The site on this Bacteroidales acylphosphatase posed a problem of mixed chemistry. A helix displayed aromatic rings close to an aspartate and an arginine, with an acidic loop and partly hydrophobic strands nearby. A binder had to cover the nonpolar surface while giving the charged groups partners in exchange for the water they would lose.

The target sequence was: MEKRFQIYISGNVQRVGFRHQAFQQAKLSGIRGKAMYIDRGLLIEAEGDPEQLNFFVDWCRSGPDGCSIESFEVREMPPFHYTGFEIIHGVISSDSPVDSMIRS

The starting binder was a nanobody of 119 residues: QVQLQESGGGLVQAGGSLRLSCAASGITVSTNIVAWYRQTPGKQRERIAIIYSNGITNYVDSVKGRFTISRDDAKNTMYLQMNSLIPEDTAVYYCNLIPSGLTTGEDFWGRGTQVTVSS

Here is the predicted structure of the unmutated complex.
């Protein structure tokens, strides 16, 4: 049974290639979803096989070289049925609900 | 209750080798994320090697091919084999253990061990 996680990461996580490296890791693991910067961090949606998701979460906890992570939060969500992994460019306001940010 | 105990640091001539050890108690090395960091005076602590619970490793470019992270599950110990040392490798080396999965626990750190590489 596939699962979906919402992963919120704060700290020095912008301008370190986090979204691009998350995309590469997702492709290696068959993970679908989205990665986007928000006002104070990074929001990642990840959907796929539980074993591959667990490794993807662990990779996000460590992050790319040069980042520093101040907080790391993961929520399990009902499946959304993503078909690929997409980088959302720019910085999206964090005062919107997560599902609204992802859909728009 | 969780303790990380580093050993193996010291003075070595350039071109030499050292093996750092980090023995863990109160937590299992093989089921968590373990890493080595180093810090030189005036700089931030830098992660140089990492091994995930599934055995996948990664290294920063400056140590690739010279350093090897490993673990011995029976001894609950992780290692950093450091070969072809250069003076730029002089630093305090720290082991780091990050709980794997969805837990909200903090990282654990060793006290550090000094490595000094003389020319």
């Amino acid at each position: 049974m596939e699962k979906r996680f919402q992963i919120y990461i704060s700290g020095n996580v912008q301008r370190v290639g986090f979204r691009h490296q998350a995309f590469q890791q997702a492709k290696l693991s068959g993970i679908r979803g989205k990665a986007m910067y928000i006002d104070r961090g990074l929001l990642i949606e990840a959907e796929g096989d539980p074993e591959q998701l667990n490794f993807f979460v662990d990779w996000c906890r460590s992050g790319p070289d040069g980042c520093s992570i101040e907080s790391f939060e993961v929520r399990e969500m009902p499946p959304f049925h993503y078909t690929g992994f997409e980088i959302i460019h720019g910085v999206i306001s964090s005062d919107s609900p997560v599902d609204s940010m992802i859909r728009s | 209750q969780v303790q990380l105990q580093e050993s193996g640091g010291g003075l070595v001539q350039a071109g030499g080798s050292l093996r750092l050890s980090c023995a863990a108690s109160g937590i299992t090395v093989s089921t968590n994320i373990v890493a080595w960091y180093r810090q030189t005076p005036g700089k931030q602590r830098e992660r140089i090697a990492i091994i995930y619970s599934n055995g996948i490793t990664n290294y920063v470019d400056s140590v690739k091919g010279r350093f090897t992270i490993s673990r011995d599950d029976a001894k609950n110990t992780m290692y950093l084999q450091m070969n072809s040392l250069i003076p730029e490798d002089t630093a305090v080396y720290y082991c780091n253990l990050i709980p794997s999965g969805l837990t909200t626990g903090e990282d654990f750190w060793g006290r550090g061990t000094q490595v000094t590489v003389s020319s």

All structures and outcomes here were computed rather than measured, with effects on binding judged from models of the complex. Residues are numbered sequentially along each chain, not by an antibody scheme.

In the starting model, the binder's CDR1 and CDR2 loops lay against the helix, while CDR3 hydrogen-bonded to target Asp58 and Arg61 and reached the strands. Arg47, in the binder's framework, formed a salt bridge with target Asp65 and hydrogen bonds to the backbone of target Ser62 and Gly63. Each round mutated the current lead, meaning the best design up to that point.

Round 1 put lysine in place of Pro99, a CDR3 residue that only grazed target Arg61. The variant underperformed in silico and had no reliable placement on the target. Since proline restricts the backbone, it may have mattered more for loop shape than for direct contact.

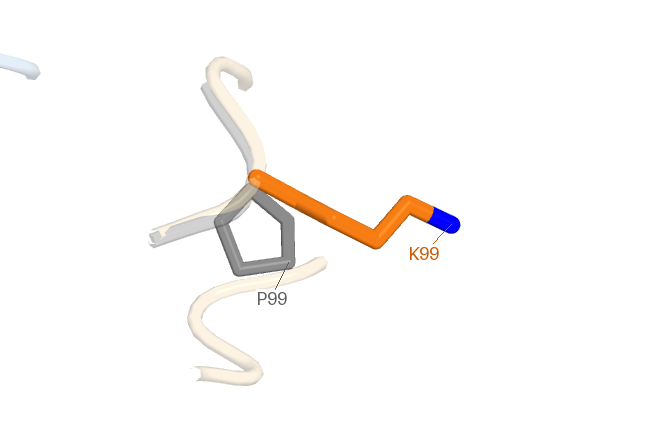
Lysine (orange) in place of Pro99 (gray) is laid onto the earlier pose, with no target residue (blue in the close-ups) near enough to be drawn. Only one of the repeated predictions is pictured each time, with dashes for its possible hydrogen bonds; the text counts only contacts that most of the models share.

In round 2, valine stood in place of Leu102, which rested on target Phe5 and Val74 from CDR3. The modelled interface deteriorated, leaving the pose uncertain. Valine is also hydrophobic, but it branches next to the backbone, and that shape may have suited the loop or the patch less well.

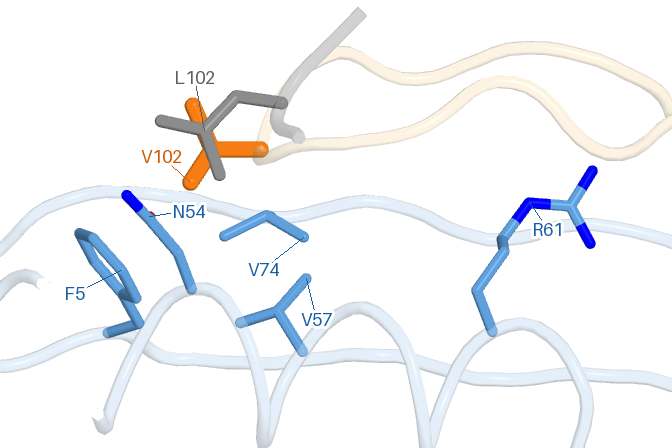
Valine in place of Leu102 is shown with target Phe5, Asn54, Val57, Arg61 and Val74.

Round 3 combined leucine in place of the binder's Asn54, which lay against target Phe55, with histidine in place of Gly101, whose backbone hydrogen-bonded to target Asp58 and Arg61. This design was predicted to bind more weakly. No dependable pose emerged, and although crowding at position 101 was plausible, the effects of the two mutations could not be separated.

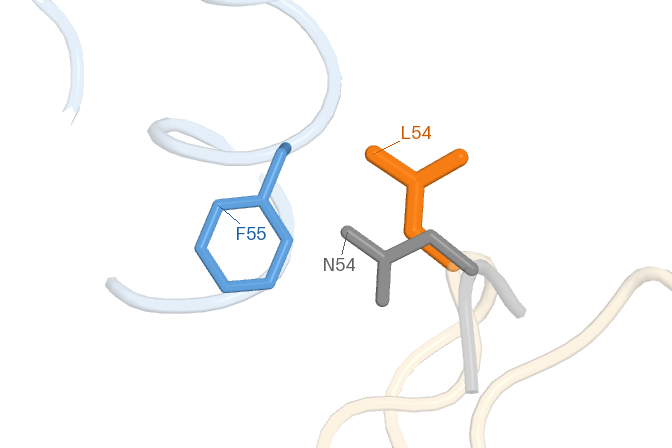
Leucine in place of binder Asn54 is overlaid on the earlier pose beside target Phe55.

Round 4 tried valine in place of Ser100, a CDR3 hydrogen-bond partner of target Asp58. It underperformed in silico, and its contacts could not be assigned. Valine has no hydroxyl, so it probably left the carboxylate facing a group with no hydrogen bond to offer.

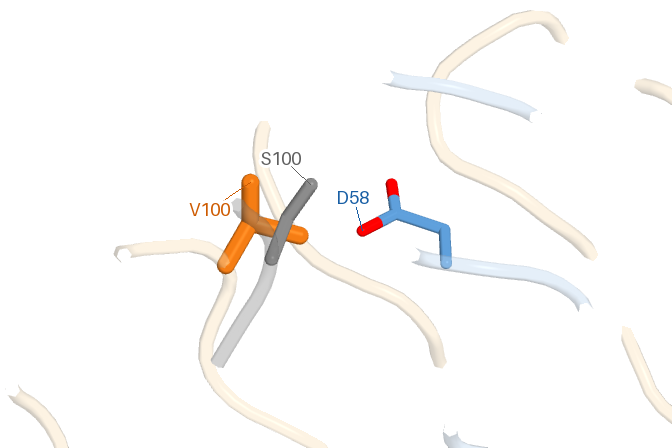
Valine in place of Ser100 is superposed on the earlier pose near target Asp58.

Leucine in place of Tyr52 followed in round 5. This CDR2 tyrosine leaned on target Phe55, Asp58 and Trp59 and hydrogen-bonded to target Ser62. Predicted binding weakened, and the nanobody found no settled position. A branched aliphatic group was probably a poor substitute for a broad, flat ring against the helix.

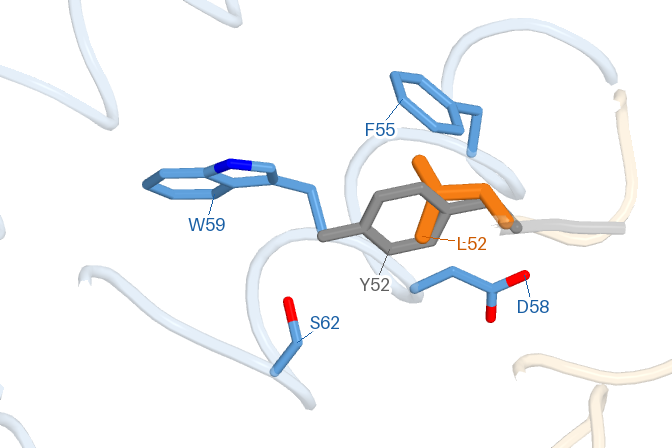
Leucine in place of Tyr52 is laid onto the earlier pose among target Phe55, Asp58, Trp59 and Ser62.

Round 6 placed serine in place of Gly101, where the CDR3 backbone bonded to target Asp58 and Arg61. The modelled interface deteriorated, with no trustworthy pose. That even a small side chain did this suggested either a very close approach to the helix or a backbone conformation that favored glycine.

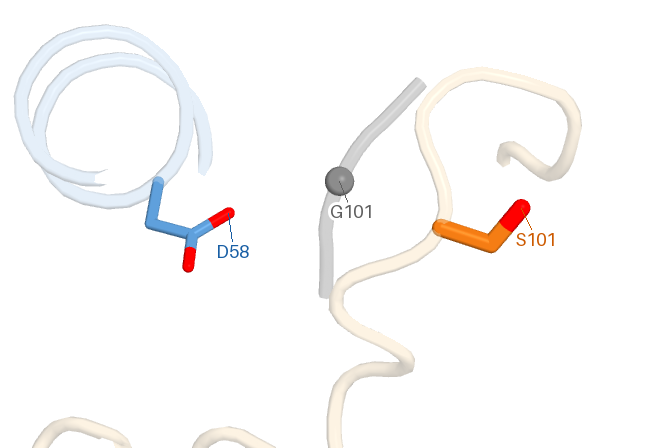
Serine in place of Gly101 is overlaid on the earlier pose next to target Asp58.

In round 7, valine in place of Tyr52 changed the side chain that met target Phe55, Asp58, Trp59 and Ser62. The variant was predicted to bind more weakly and could not be positioned reliably. Shorter than leucine, valine presumably could not cover the ring's footprint either.

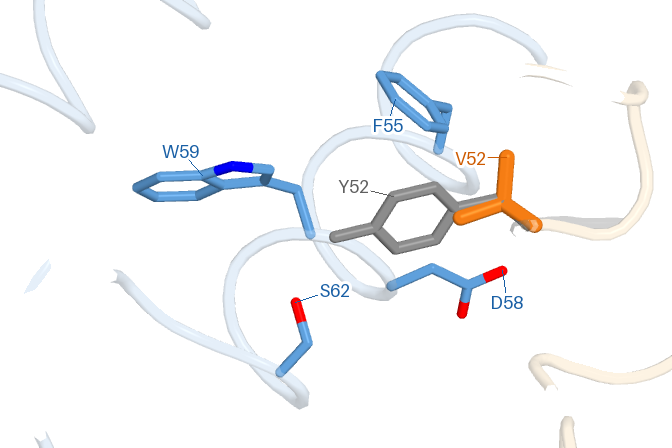
Valine in place of Tyr52 is superposed on the earlier pose with target Phe55, Asp58, Trp59 and Ser62.

Round 8 introduced tryptophan in place of the binder's Asn54, the CDR2 neighbor of target Phe55. This underperformed in silico, yielding no clear arrangement of the complex. Aromatic rings pair well only when geometry allows, and together with round 3, the result hinted that this position preferred something small and polar.

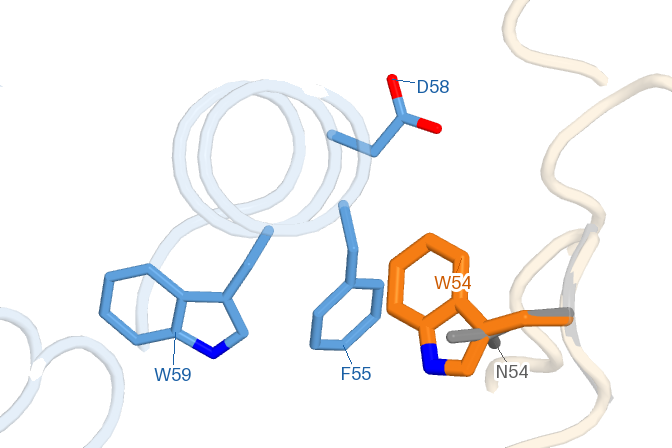
Tryptophan in place of binder Asn54 is laid onto the earlier pose near target Phe55, Asp58 and Trp59.

Round 9 paired serine in place of Ile50, a CDR2 residue that brushed target Ser62, with phenylalanine in place of Leu102, which sat on target Phe5 and Val74. The modelled interface deteriorated and the pose was unresolved. Serine may have removed support within the nanobody, or the ring may have fitted the strands poorly, but neither mutation was tested alone.

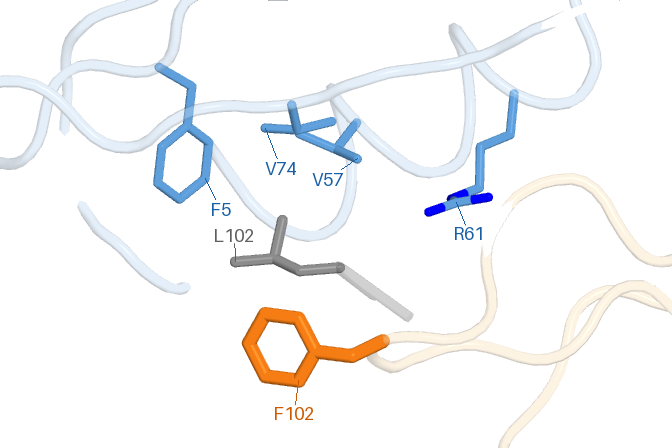
Phenylalanine in place of Leu102 is overlaid on the earlier pose with target Phe5, Val57, Arg61 and Val74.

Round 10 used leucine in place of Ile50, at the edge of target Ser62, and arginine in place of Tyr52, which covered the helix around target Trp59. Weaker binding was predicted, without a credible pose. Loss of the ring would fit the earlier results at position 52, though the leucine could have contributed.

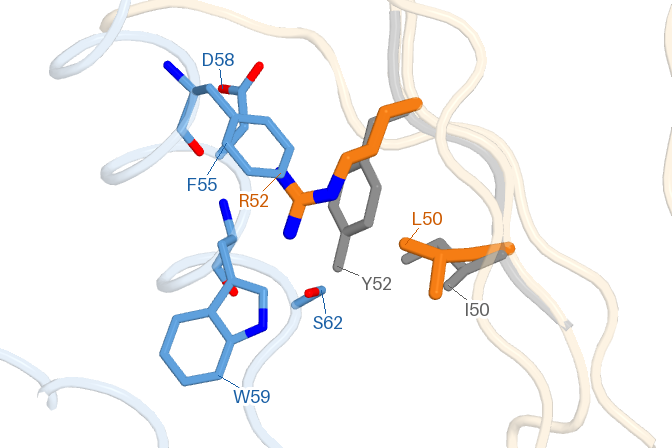
Arginine in place of Tyr52 and leucine in place of Ile50 are superposed on the earlier pose with target Phe55, Asp58, Trp59 and Ser62.

Round 11 put tryptophan in place of Gly101, the backbone partner of target Asp58 and Arg61. The variant underperformed in silico, so the starting design remained the current lead. No firm contacts could be read, but with both small and large replacements disfavored, this position appeared to need glycine.

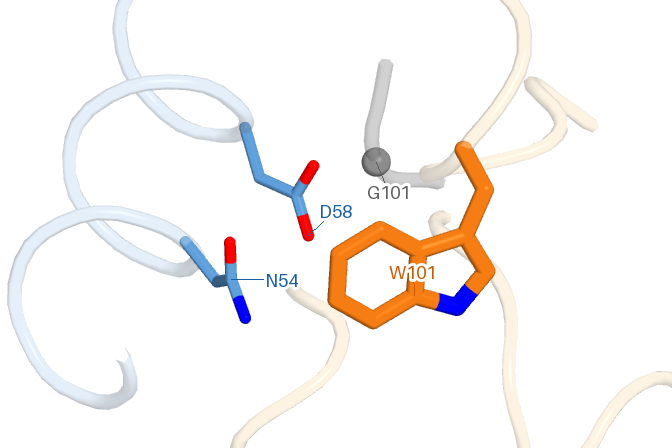
Tryptophan in place of Gly101 is laid onto the earlier pose beside target Asn54 and Asp58.

Round 12 tried lysine in place of Ile98, a CDR3 residue lying against target Arg61. It outperformed the current lead in silico by a wide margin and was carried forward. The lysine lay along both Arg61 and Ser62 of the target. Elsewhere in the binder, Arg47 gained a hydrogen bond to target Ser62 as Tyr52 lost its own, Val60 met target Asp65, and the Pro99 backbone bonded to target Arg61.

Charge alone would argue against lysine beside arginine. However, lysine's long, flexible hydrocarbon stem can pack while its charged tip points away, which may have let the surrounding interface settle more favorably.

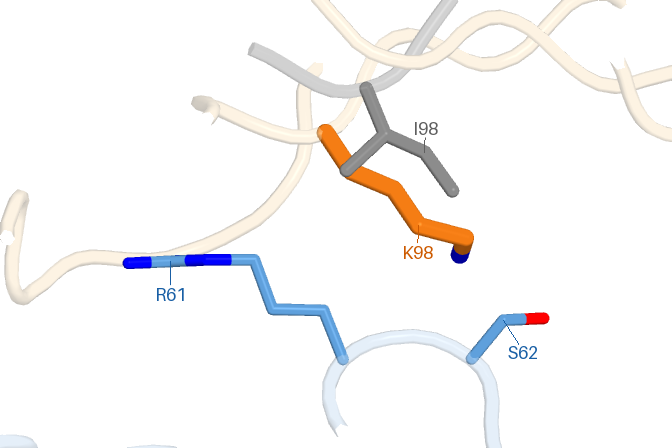
Lysine in place of Ile98 is shown with target Arg61 and Ser62.

In round 13, isoleucine went in place of the binder's Asn58, a CDR2 residue in marginal contact with target Asp65. The modelled interface deteriorated. Isoleucine made no persistent contact with the target, and a nonpolar group was probably a poorer neighbor for the carboxylate than an amide.

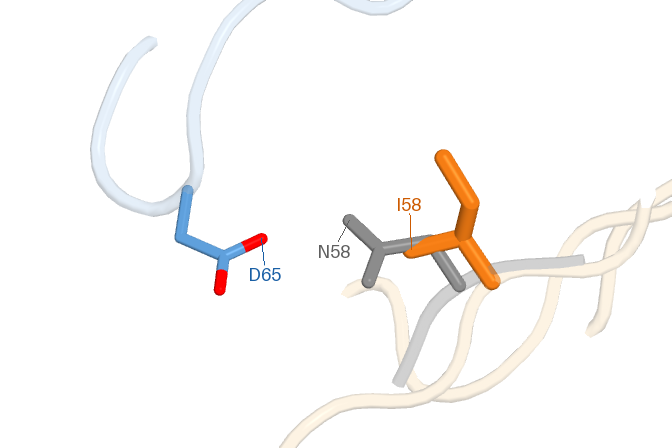
Isoleucine in place of binder Asn58 appears with target Asp65.

Round 14 joined lysine in place of Ile33, a CDR1 residue then touching target Asp58 and Arg61, with aspartate in place of Thr103, whose backbone bonded to target Arg61. The design was predicted to bind far more weakly and had no convincing pose. The new charges looked complementary to the target's, but burying either without a well-placed partner could have been costly. Which mutation mattered more remained unknown.

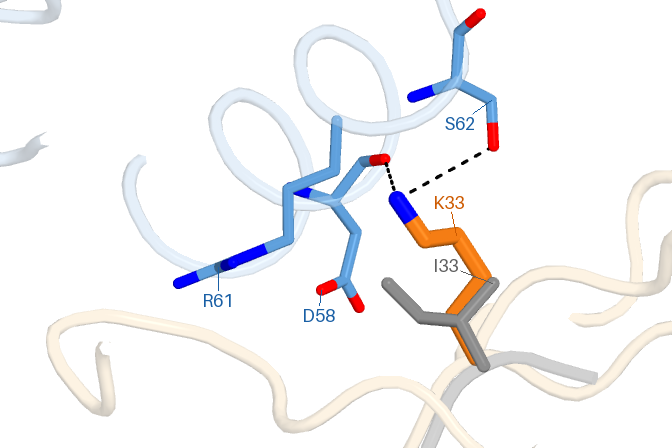
Lysine in place of Ile33 is shown with target Asp58, Arg61 and Ser62.

Round 15 introduced proline in place of Leu102, the CDR3 contact with target Phe5 and Val74. The modelled interface improved, and this variant became the current lead. Proline kept target Phe5 and exchanged Val74 for Val57. Binder Thr104 gained a hydrogen bond to the backbone of target Val74, while target Arg61 gained packing from binder Pro99 and a bond to the binder's Gly105 backbone, but lost touch with binder Ile33. Proline may have held the loop in a useful shape, which valine and phenylalanine would not enforce, although those were tried before Lys98 was present.

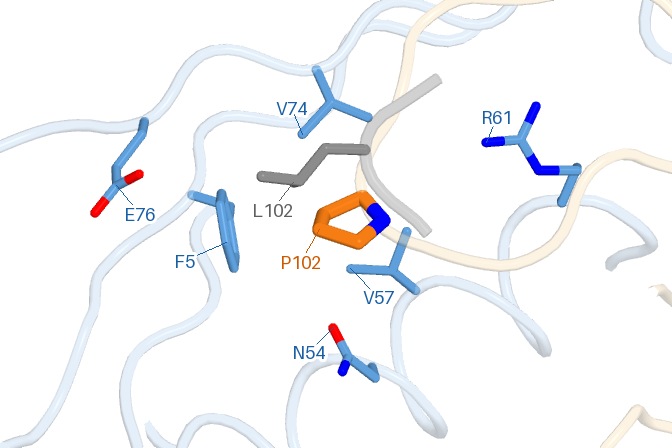
Proline in place of Leu102 appears among target Phe5, Asn54, Val57, Arg61, Val74 and Glu76.

Round 16 put phenylalanine in place of Tyr52, which by then rested on target Asp58 and Trp59. Predicted binding was essentially unchanged, and tyrosine stayed. Phenylalanine kept those contacts and also touched target Ser62, whose backbone gained a hydrogen bond from binder Arg47. Set beside the leucine and valine results, this suggested that the ring was what counted and that the hydroxyl was dispensable, at least in this background.

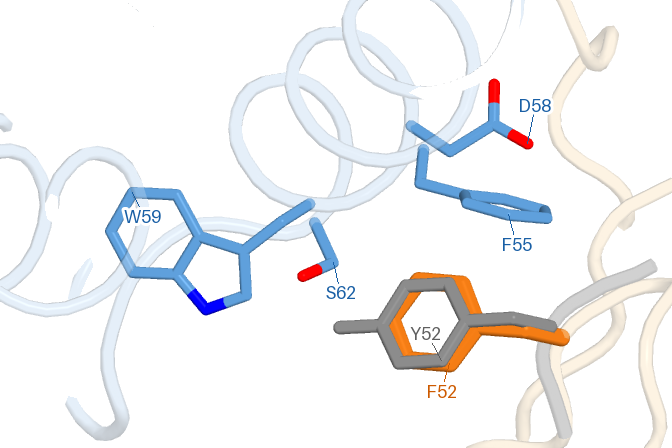
Phenylalanine in place of Tyr52 is shown with target Phe55, Asp58, Trp59 and Ser62.

Round 17 made two CDR2 mutations: threonine in place of Ile50, which skimmed target Ser62, and leucine in place of Ile56, which no longer had a consistent target contact. The pair underperformed in silico. Threonine still only skimmed target Ser62, while leucine reached target Phe55. Binder Ile33 and Pro102 gained packing on target Arg61 and Val74, respectively, and binder Arg47 traded its bond to target Ser62 for one to that residue's backbone. However, binder Pro99 stopped packing against target Arg61, and binder Thr104 lost its bond to target Val74. These CDR3 losses may have outweighed the gains.

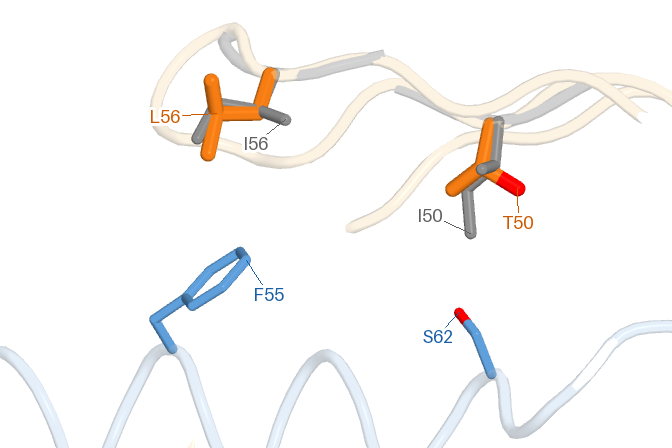
Leucine in place of Ile56 and threonine in place of Ile50 appear with target Phe55 and Ser62.

Round 18 combined leucine in place of Ile33, which touched target Asp58, with glutamine in place of Gly105, whose backbone bonded to target Arg61 and to the backbone of target Phe72. The variant was predicted to bind more tightly, and both mutations were kept. Leucine maintained the contact with target Asp58, and glutamine retained the backbone bond to target Arg61 but not to Phe72. Binder Asn58 gained a hydrogen bond to target Asp65, while binder Pro99 lost its packing on target Arg61. These contacts did not clearly explain the gain, and neither mutation could be credited alone.

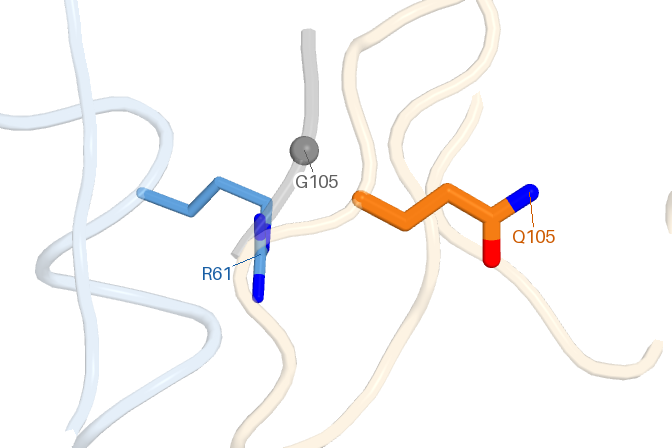
Glutamine in place of Gly105 is shown beside target Arg61.

Round 19 tried asparagine in place of Ser53, a CDR2 residue hydrogen-bonded to target Asp58. The variant performed about as well in silico as the current lead, which was retained. Asparagine made only glancing contact with that aspartate, so the serine's bond probably contributed little.

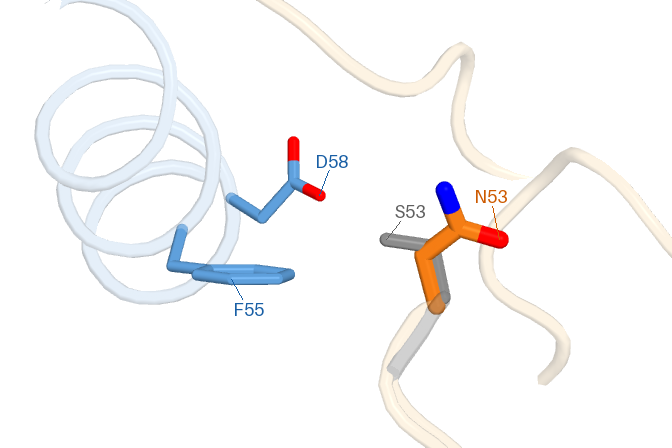
Asparagine in place of Ser53 appears with target Phe55 and Asp58.

The best design overall came from round 18 and was predicted to bind far more tightly than the start, with a confidently modelled interface. It carried leucine in place of Ile33, lysine in place of Ile98, proline in place of Leu102 and glutamine in place of Gly105.

Its sequence was: QVQLQESGGGLVQAGGSLRLSCAASGITVSTNLVAWYRQTPGKQRERIAIIYSNGITNYVDSVKGRFTISRDDAKNTMYLQMNSLIPEDTAVYYCNLKPSGPTTQEDFWGRGTQVTVSS

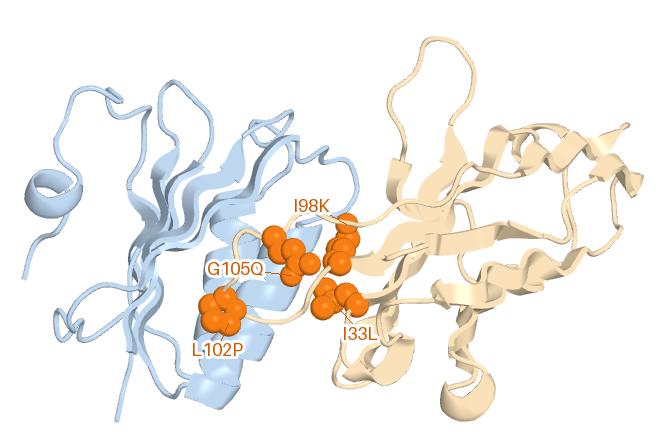
The final complex is shown with the target in pale blue, the binder in pale orange and the side chains that differ from the start as orange spheres.

Against this target, the predictions favored a CDR3 shaped to present its backbone to the charged residues of the helix. Target Arg61 was held by the main chain of binder Pro99, Gly101, Thr103 and Gln105, and target Asp58 by binder Ser100 and Gly101. The preferred loop had a long, flexible lysine at 98, proline at 99, a small hydroxyl side chain at 100, glycine at 101 and proline at 102 against target Phe5, with Thr104 bonding to the target's strand.

Beyond CDR3, the models favored an aromatic ring at binder position 52, either tyrosine or phenylalanine, an aliphatic residue at 33 and the small, polar asparagine at 54. Target Asp65 was met by binder Asn58, Val60 and Arg47, though the last two were never varied. The predictions argued against adding a side chain at 101, removing the ring at 52, or putting hydrophobic residues at 54, 58 or 100. They also disfavored lysine at 99, valine at 102, the paired charges at 33 and 103, and every combination that replaced Ile50, although that position was never mutated alone.